# Reshaping a nanobody against an aphid pyruvate kinase domain

The surface we are looking at is a short strand and its adjoining loops, flanked by two helices that carry both hydrophobic and positively charged side chains. It belongs to a pyruvate kinase C-terminal domain-containing protein from Aphidinae.

The target sequence: MLCFQSKPKIDPAHAVSIGCVEVSFKCHAAAIIVITTSGLLAQLIARYRPRRPVLAIVRHGKSARKLSVWRNVIALQYIDPIENIWSKEIENRTRFAMDFGKRKGILHQGNLVLHMSCSKQNAGLTP

The starting nanobody: QVQLVESGGGLVQPGGSLRLSCAASGSDSDIFRQGWYRQAPGEQRESVASMYYYDYINYADSVKGRFTISRDNAKNTVALQMNSLKPEDTAVYYCHAGALDGNILENYWGQGTQVTVSS

Folding the sequences together gives this model.
């Protein structure tokens, strides 16, 4: 990738985002689900041009609207009650995104999806 | 764009029943989520009941067993059957819908209908 603009130096978030996109190509992921607070992780992933949709789940409408400028991102504002246990919050948002993807024909039974969380830089694979 | 119209509010005695209805209209036919929220004076708006695609339903703990949400897909309406009403259920009830507009899932609100539970 050649850059012709003044940009920040590559940092771990950019490296993880590039890796996420490359893994999505190799494993033929049907979508990348991104659970994020600010939207930054979803923007970085979108910047590196995955072939499949990025489903970005945020709680703030402002973040969702910022993400909507990326044509490969579908921004989902999640307004259900906040869970005190973070793992349950992630599980609930993931279920929400999976249901949306199925309704839109993005996801089918047996498809592989990548999961990315803004608070942990761990790439996850789930059915 | 989705437009939401509520009906069915009113005054009822404790222990009574009311049925709220919400009709959705507009050029955006892809409603993913519909539900009901309520707001009592001086309080924050709170979720009461919501229905997702494939009829997944979630209720606030305070209304479980007394309220039932249902949908008529042919009429694009969502109803809230409220039984065994209590004075603490007194609030303005708002219809809510989540619908896809381009690449963003937008949230739409009705103007609200008053429910008053008083002897």
């Amino acid at each position: 990738m050649l850059c012709f603009q003044s940009k920040p130096k590559i940092d771990p978030a950019h490296a993880v985002s590039i890796g996420c996109v490359e893994v999505s190509f190799k494993c033929h992921a049907a979508a990348i689900i991104v659970i994020t607070t600010s939207g930054l992780l979803a923007q970085l992933i979108a910047r590196y041009r995955p072939r499949r949709p990025v489903l970005a789940i945020v709680r703030h409408g402002k973040s969702a609207r910022k993400l909507s400028v990326w044509r490969n991102v579908i921004a989902l504002q999640y307004i259900d009650p906040i869970e005190n246990i973070w793992s349950k919050e992630i599980e609930n948002r993931t279920r929400f995104a999976m249901d949306f993807g199925k309704r839109k024909g993005i996801l089918h039974q047996g498809n592989l999806v990548l999961h990315m969380s803004c608070s942990k830089q761990n790439a996850g694979l789930t059915p | 764009q989705v437009q939401l119209v509520e009906s069915g509010g009113g005054l009822v005695q404790p222990g009574g029943s009311l049925r709220l209805s919400c009709a959705a209209s507009g050029s955006d036919s892809d409603i993913f989520r519909q539900g009901w929220y309520r707001q009592a004076p001086g309080e924050q708006r709170e979720s009461v009941a919501s229905m997702y695609y494939y009829d997944y339903i979630n209720y606030a703990d305070s209304v479980k067993g007394r309220f039932t949400i249902s949908r008529d897909n042919a009429k694009n309406t969502v109803a809230l059957q409220m039984n065994s009403l209590k004075p603490e259920d007194t609030a303005v009830y708002y219809c809510h819908a989540g619908a896809l507009d381009g690449n963003i899932l937008e949230n739409y609100w009705g103007q609200g209908t008053q429910v008053t539970v008083s002897s």

Numbering runs sequentially along each chain, without an antibody scheme. At the start, the binder's CDR3 paired its backbone with target A75 and laid L100 and L105 against target F100. CDR1 and CDR2 met the helix bearing target F96, F100, R103 and K104.

Every structure and every effect on binding here was computed, not measured. Each design was compared with the best one so far, which I'll call the parent.

## 1. Y53S+N103R

Y53S+N103R ranked better than the starting nanobody and became the parent. In CDR2, serine gave up most of the tyrosine's contact with target R103. In CDR3, the new arginine kept hydrogen bonds to the backbone of target S68, W70 and A75, lost one to V73, and lay against R71 and V73 instead of S68 and I74. Because the substitutions came together, this design could credit neither alone.

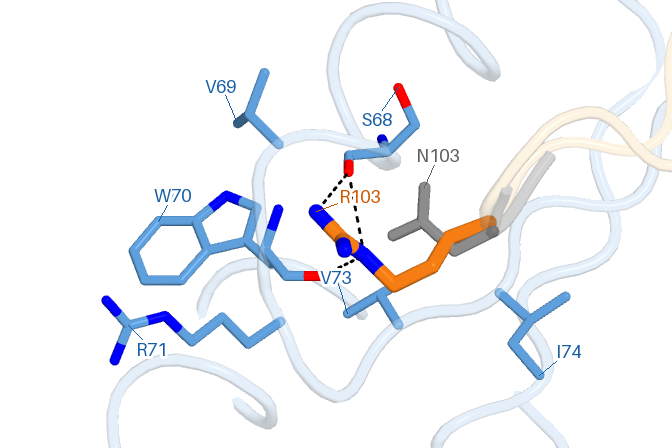
Binder N103R beside target S68, W70, R71 and V73, with the old side chain gray, the new one orange and target residues blue. Here and below, any dashes link polar atoms that lie close in one sampled model; a bond that most other predictions lack is treated as absent in the text.

## 2. I104V

I104V was predicted to be neutral, and the parent stayed. This CDR3 isoleucine had rested on target R65 and S68. Valine touched A64 and S68, while binder E106 gained a salt bridge to target R65, perhaps offsetting the lost packing.

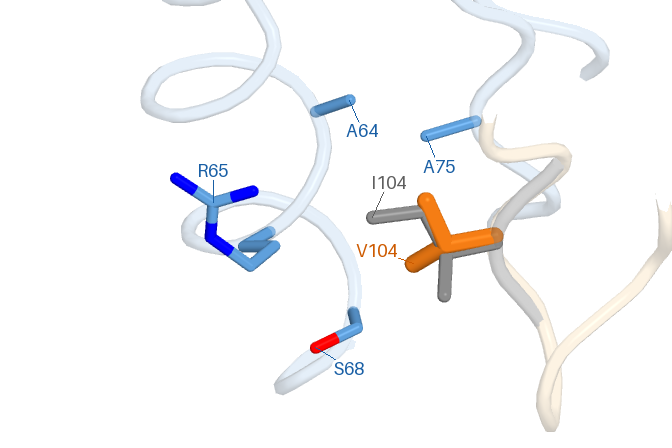
Binder I104V with target A64, R65, S68 and A75.

## 3. L105I

With L105I, computed binding went down sharply. The CDR3 leucine had bonded to the backbone of target A75 and nestled against L76 and F96, whereas the variant could not be placed reliably. Isoleucine is just as hydrophobic, so its branching next to the backbone may have been the trouble.

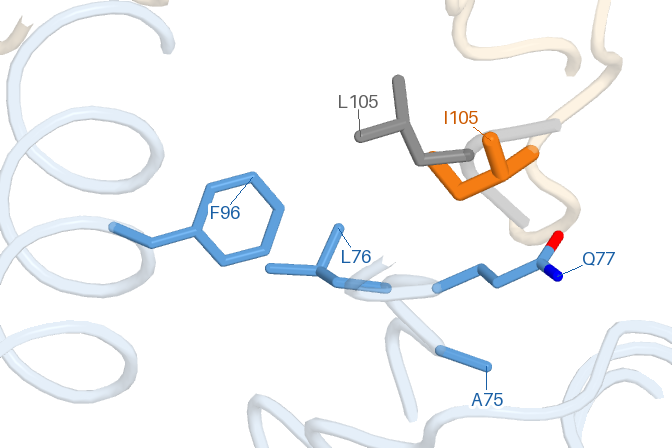
Binder L105I with target A75, L76, Q77 and F96.

## 4. L100I

L100I, the same exchange elsewhere in CDR3, ranked far worse. Leucine had leaned on the ring of target F100, and isoleucine left no trustworthy complex to inspect. We can only infer that side-chain shape mattered here too.

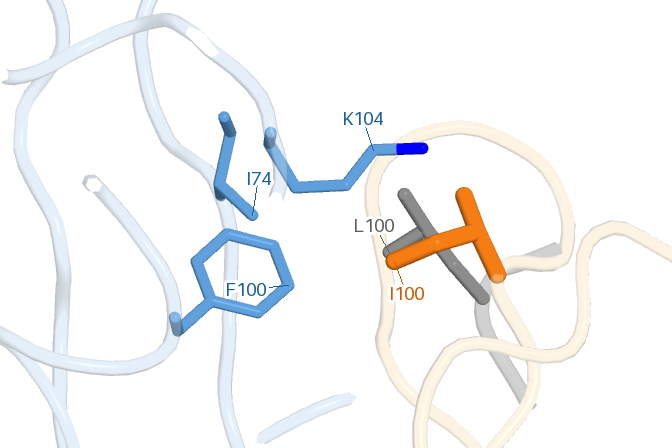
Binder L100I with target I74, F100 and K104.

## 5. Y56D

Y56D was predicted to be beneficial and was carried forward. The CDR2 tyrosine had lain against target R103, and aspartate formed a salt bridge with it instead. Matching the arginine's positive charge probably helped. Binder L105 also gained contact with target F100.

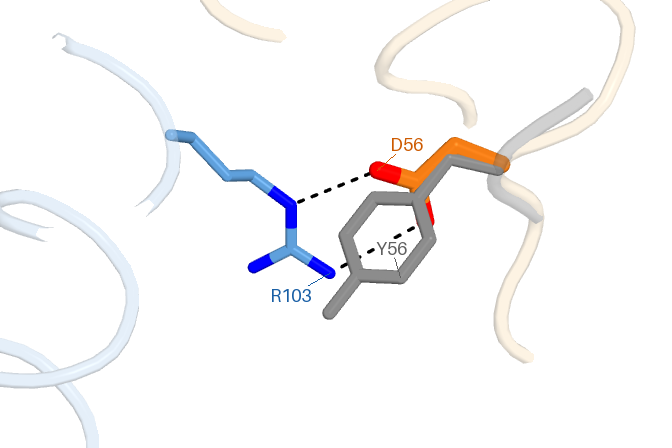
Binder Y56D near target R103, with the old binder laid onto the new pose.

## 6. F32Y

The F32Y design was expected to be a stronger binder, and it became the parent. Both CDR1 rings sat against target F100, R103 and K104, but tyrosine added a hydrogen bond to that arginine. Binder R33 also came to rest on target F96. The likely benefit was a polar contact gained without giving up aromatic packing.

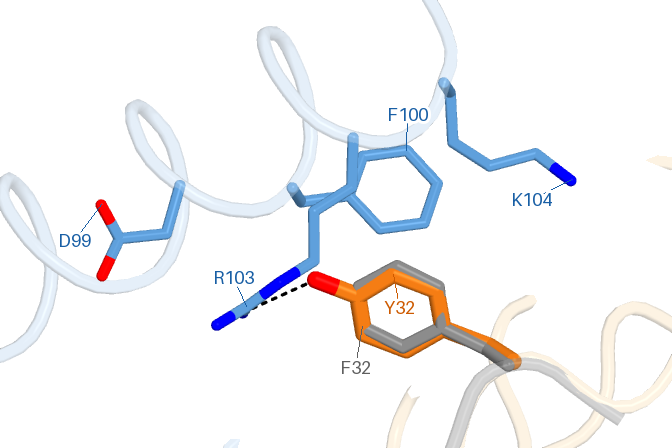
Binder F32Y with target D99, F100, R103 and K104.

## 7. S53Y

S53Y, which restored the original CDR2 residue, was predicted to be strongly deleterious. Serine had made no lasting contact, and tyrosine only grazed target R103. Binder N107 gained a hydrogen bond to target Q77, but binder Y32 and L100 lost target K104, and binder R33 lost target F96. A small residue here may have let the other loops settle, which suggests that Y53S contributed in the first design.

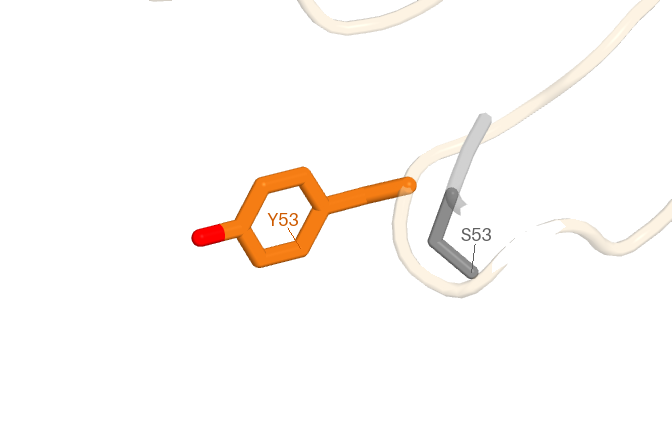
Binder S53Y, with no target residue near enough to draw.

## 8. Y54D+I104V

Y54D+I104V left computed binding about the same and was not kept. In CDR2, aspartate formed a salt bridge with target R103 where tyrosine had made no consistent contact. Valine again let go of target R65, which paired with binder E106. Among other shifts, binder Y32 lost its hydrogen bond and R33 its packing, so gains and losses may have cancelled.

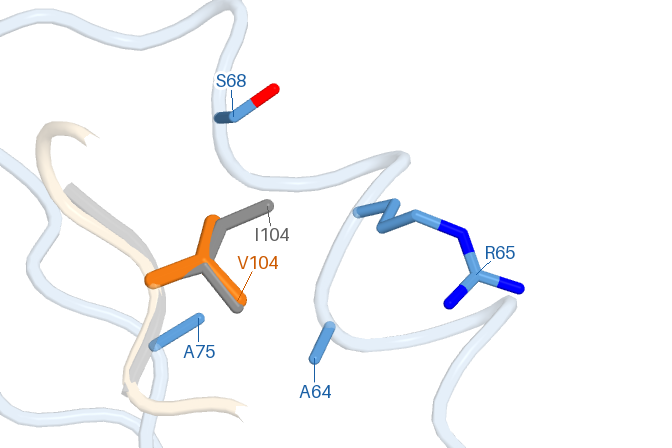
Binder I104V beside target A64, R65, S68 and A75.

## 9. Y52L

Y52L ranked far worse than the parent. Both residues touched target R103 from CDR2, so that contact alone did not explain the drop. Elsewhere, binder Y32 lost its hydrogen bond, and binder R33 and Q44 parted from target F96 and P81, respectively. The aromatic ring may have supported the wider interface.

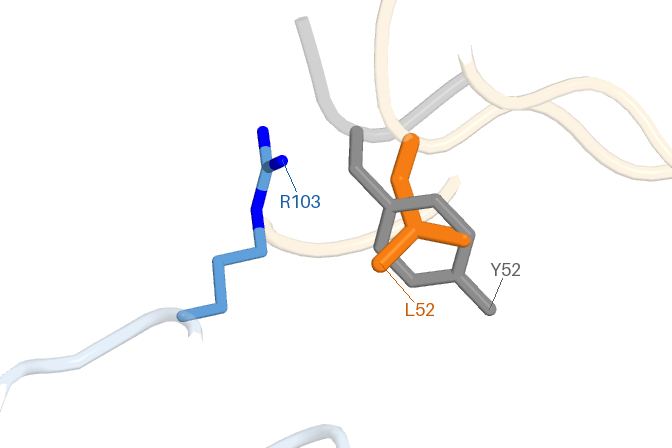
Binder Y52L with target R103.

## 10. L100H

The L100H design was expected to be a weaker binder. Leucine had reached both target F100 and K104, while histidine kept only F100, and the binder's R103 came away from target V73. New polar contacts from binder E106 and N107 apparently did not compensate. A polar ring probably suited this hydrophobic spot less well than leucine.

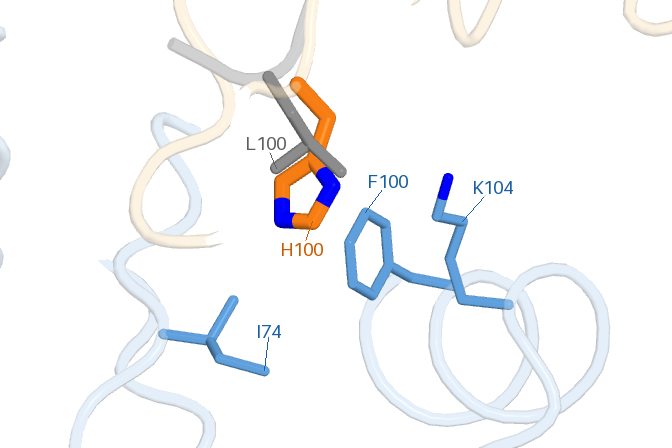
Binder L100H with target I74, F100 and K104.

## 11. R33M+I104Q

R33M+I104Q was predicted to be severely damaging. In the parent, CDR1's R33 had lain on target F96, and binder I104 on target A64, R65 and S68. The variant had no dependable placement, so we cannot say whether the lost charge, the added polarity or both were responsible.

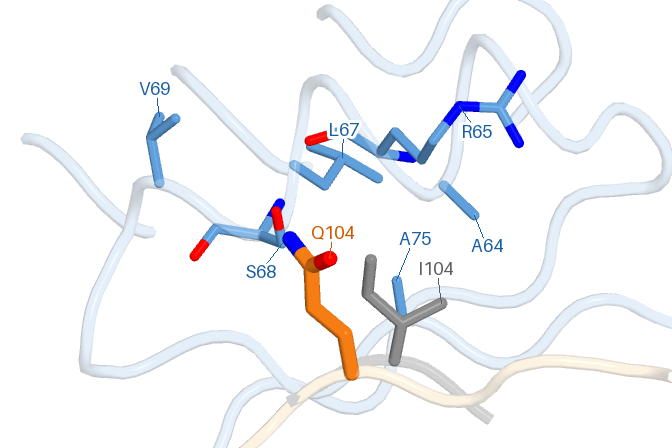
Binder I104Q near target A64, R65 and S68, with the variant laid onto the parent's pose.

## 12. D30E+L105V

Computed binding went down steeply with D30E+L105V. In CDR1, glutamate preserved the salt bridge to target K104 and added packing there. Valine held on to target A75, L76 and F100 but lost F96 and the backbone bond to Q77. Binder Y32 and R33 lost contacts as well. Given L105I, valine is the likelier culprit, though it was not tested alone.

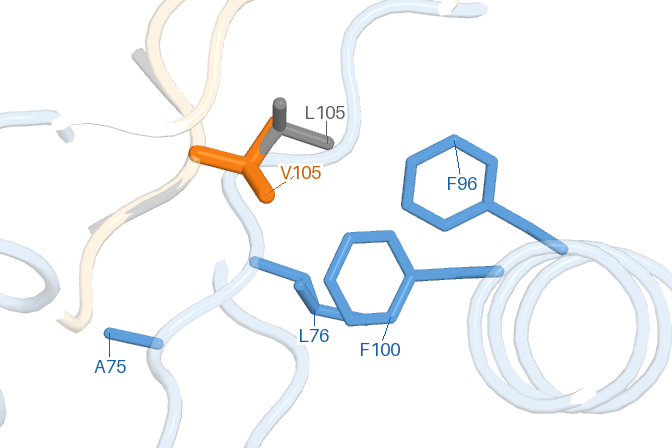
Binder L105V with target A75, L76, F96 and F100.

## 13. D56L

D56L gave a design expected to be a much weaker binder. Aspartate had paired with target R103, and with leucine no reliable complex emerged. Putting a hydrophobic group where a salt bridge had been is a plausible cause.

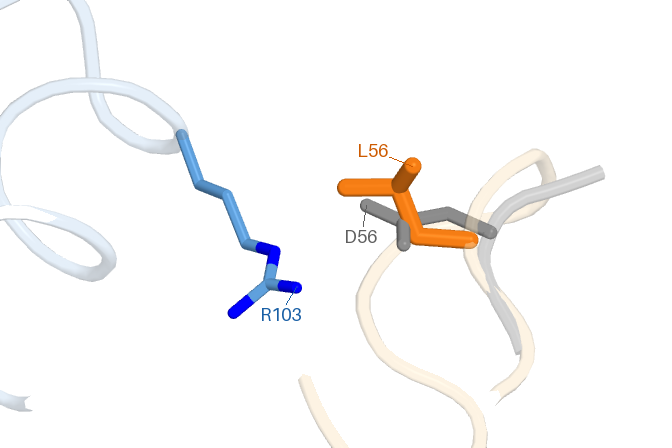
Binder D56L near target R103, with the variant laid onto the parent's pose.

## 14. D56S

D56S ranked worse, though less severely than D56L. Serine offered target R103 a hydrogen bond in place of the salt bridge, and binder Y32, R33 and L100 each lost a contact. Taken together, the residues tried here suggested that polarity helped and negative charge helped most.

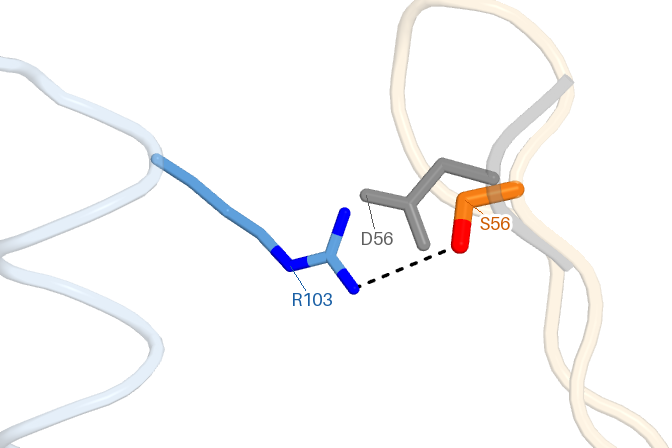
Binder D56S with target R103.

## 15. R33W

R33W was predicted to be highly deleterious. Arginine had rested on target F96, whereas tryptophan's backbone bonded to target R103 and the nanobody shifted. Binder Q34, Y52 and S53 found new contacts, but D30 lost its salt bridge and Y32 its hydrogen bond. The bulky ring probably could not fit the parent's arrangement.

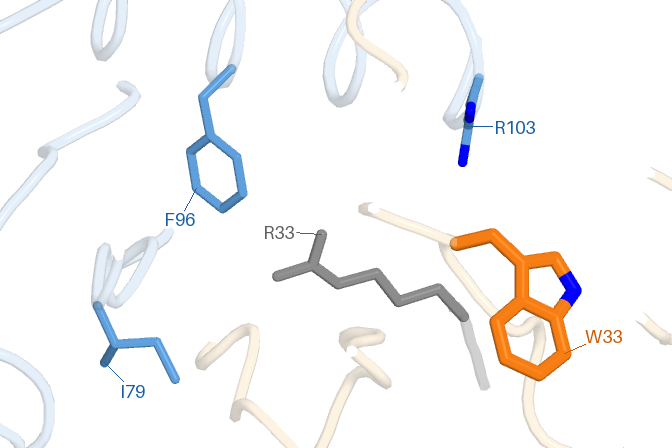
Binder R33W with target I79, F96 and R103.

## 16. N58F+R103P

N58F+R103P ranked far worse. In CDR2, asparagine had only brushed target R103, and phenylalanine found no stable partner. In CDR3, proline kept the backbone bond to target A75 and touched S68, but lost the hydrogen bonds to S68 and W70 and the packing on R71 and V73. Those losses point toward proline, although the pair left the blame unresolved.

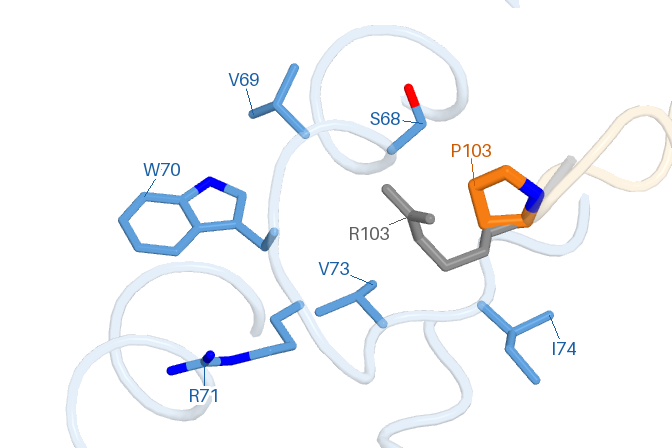
Binder R103P with target S68, W70, R71 and V73.

## What this target wants from a binder

The best design was the sixth, carrying Y53S+N103R+Y56D+F32Y. It ranked far better than the start, and its interface was predicted with confidence.

Its sequence: QVQLVESGGGLVQPGGSLRLSCAASGSDSDIYRQGWYRQAPGEQRESVASMYSYDDINYADSVKGRFTISRDNAKNTVALQMNSLKPEDTAVYYCHAGALDGRILENYWGQGTQVTVSS

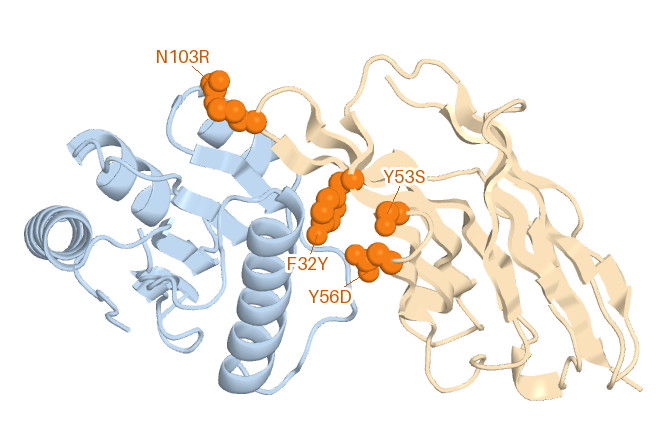
The whole final complex, with the target pale blue, the binder pale orange and side chains that differ from the start as orange spheres.

Around target R103 and K104, the predictions favored acidic and aromatic partners. Binder D30 and D56 supplied salt bridges, Y52 supplied packing, and Y32 combined packing with a hydrogen bond. Nearby, small S53 was preferred to tyrosine, while another acid at binder position 54, tried only alongside I104V, brought no net gain.

Along the target strand, they favored CDR3 backbone pairing with target A75 and Q77, with leucines at binder positions 100 and 105 covering the adjacent hydrophobic patch. The binder's R103 bonded to the backbone of target S68 and W70, and binder position 104 accepted either isoleucine or valine. Binder Y37, H96, N107 and W109 surrounded target I79, though none was varied.

The predictions argued against replacing either leucine, even with isoleucine, against bulky rings at binder positions 33 and 53, and against removing the ring at 52 or the charge at 56. Proline at binder position 103 and glutamine at 104 remained suspect, each seen only in a pair. Overall, they favored matching the charge of the basic helix while preserving the shapes that fitted the hydrophobic patch.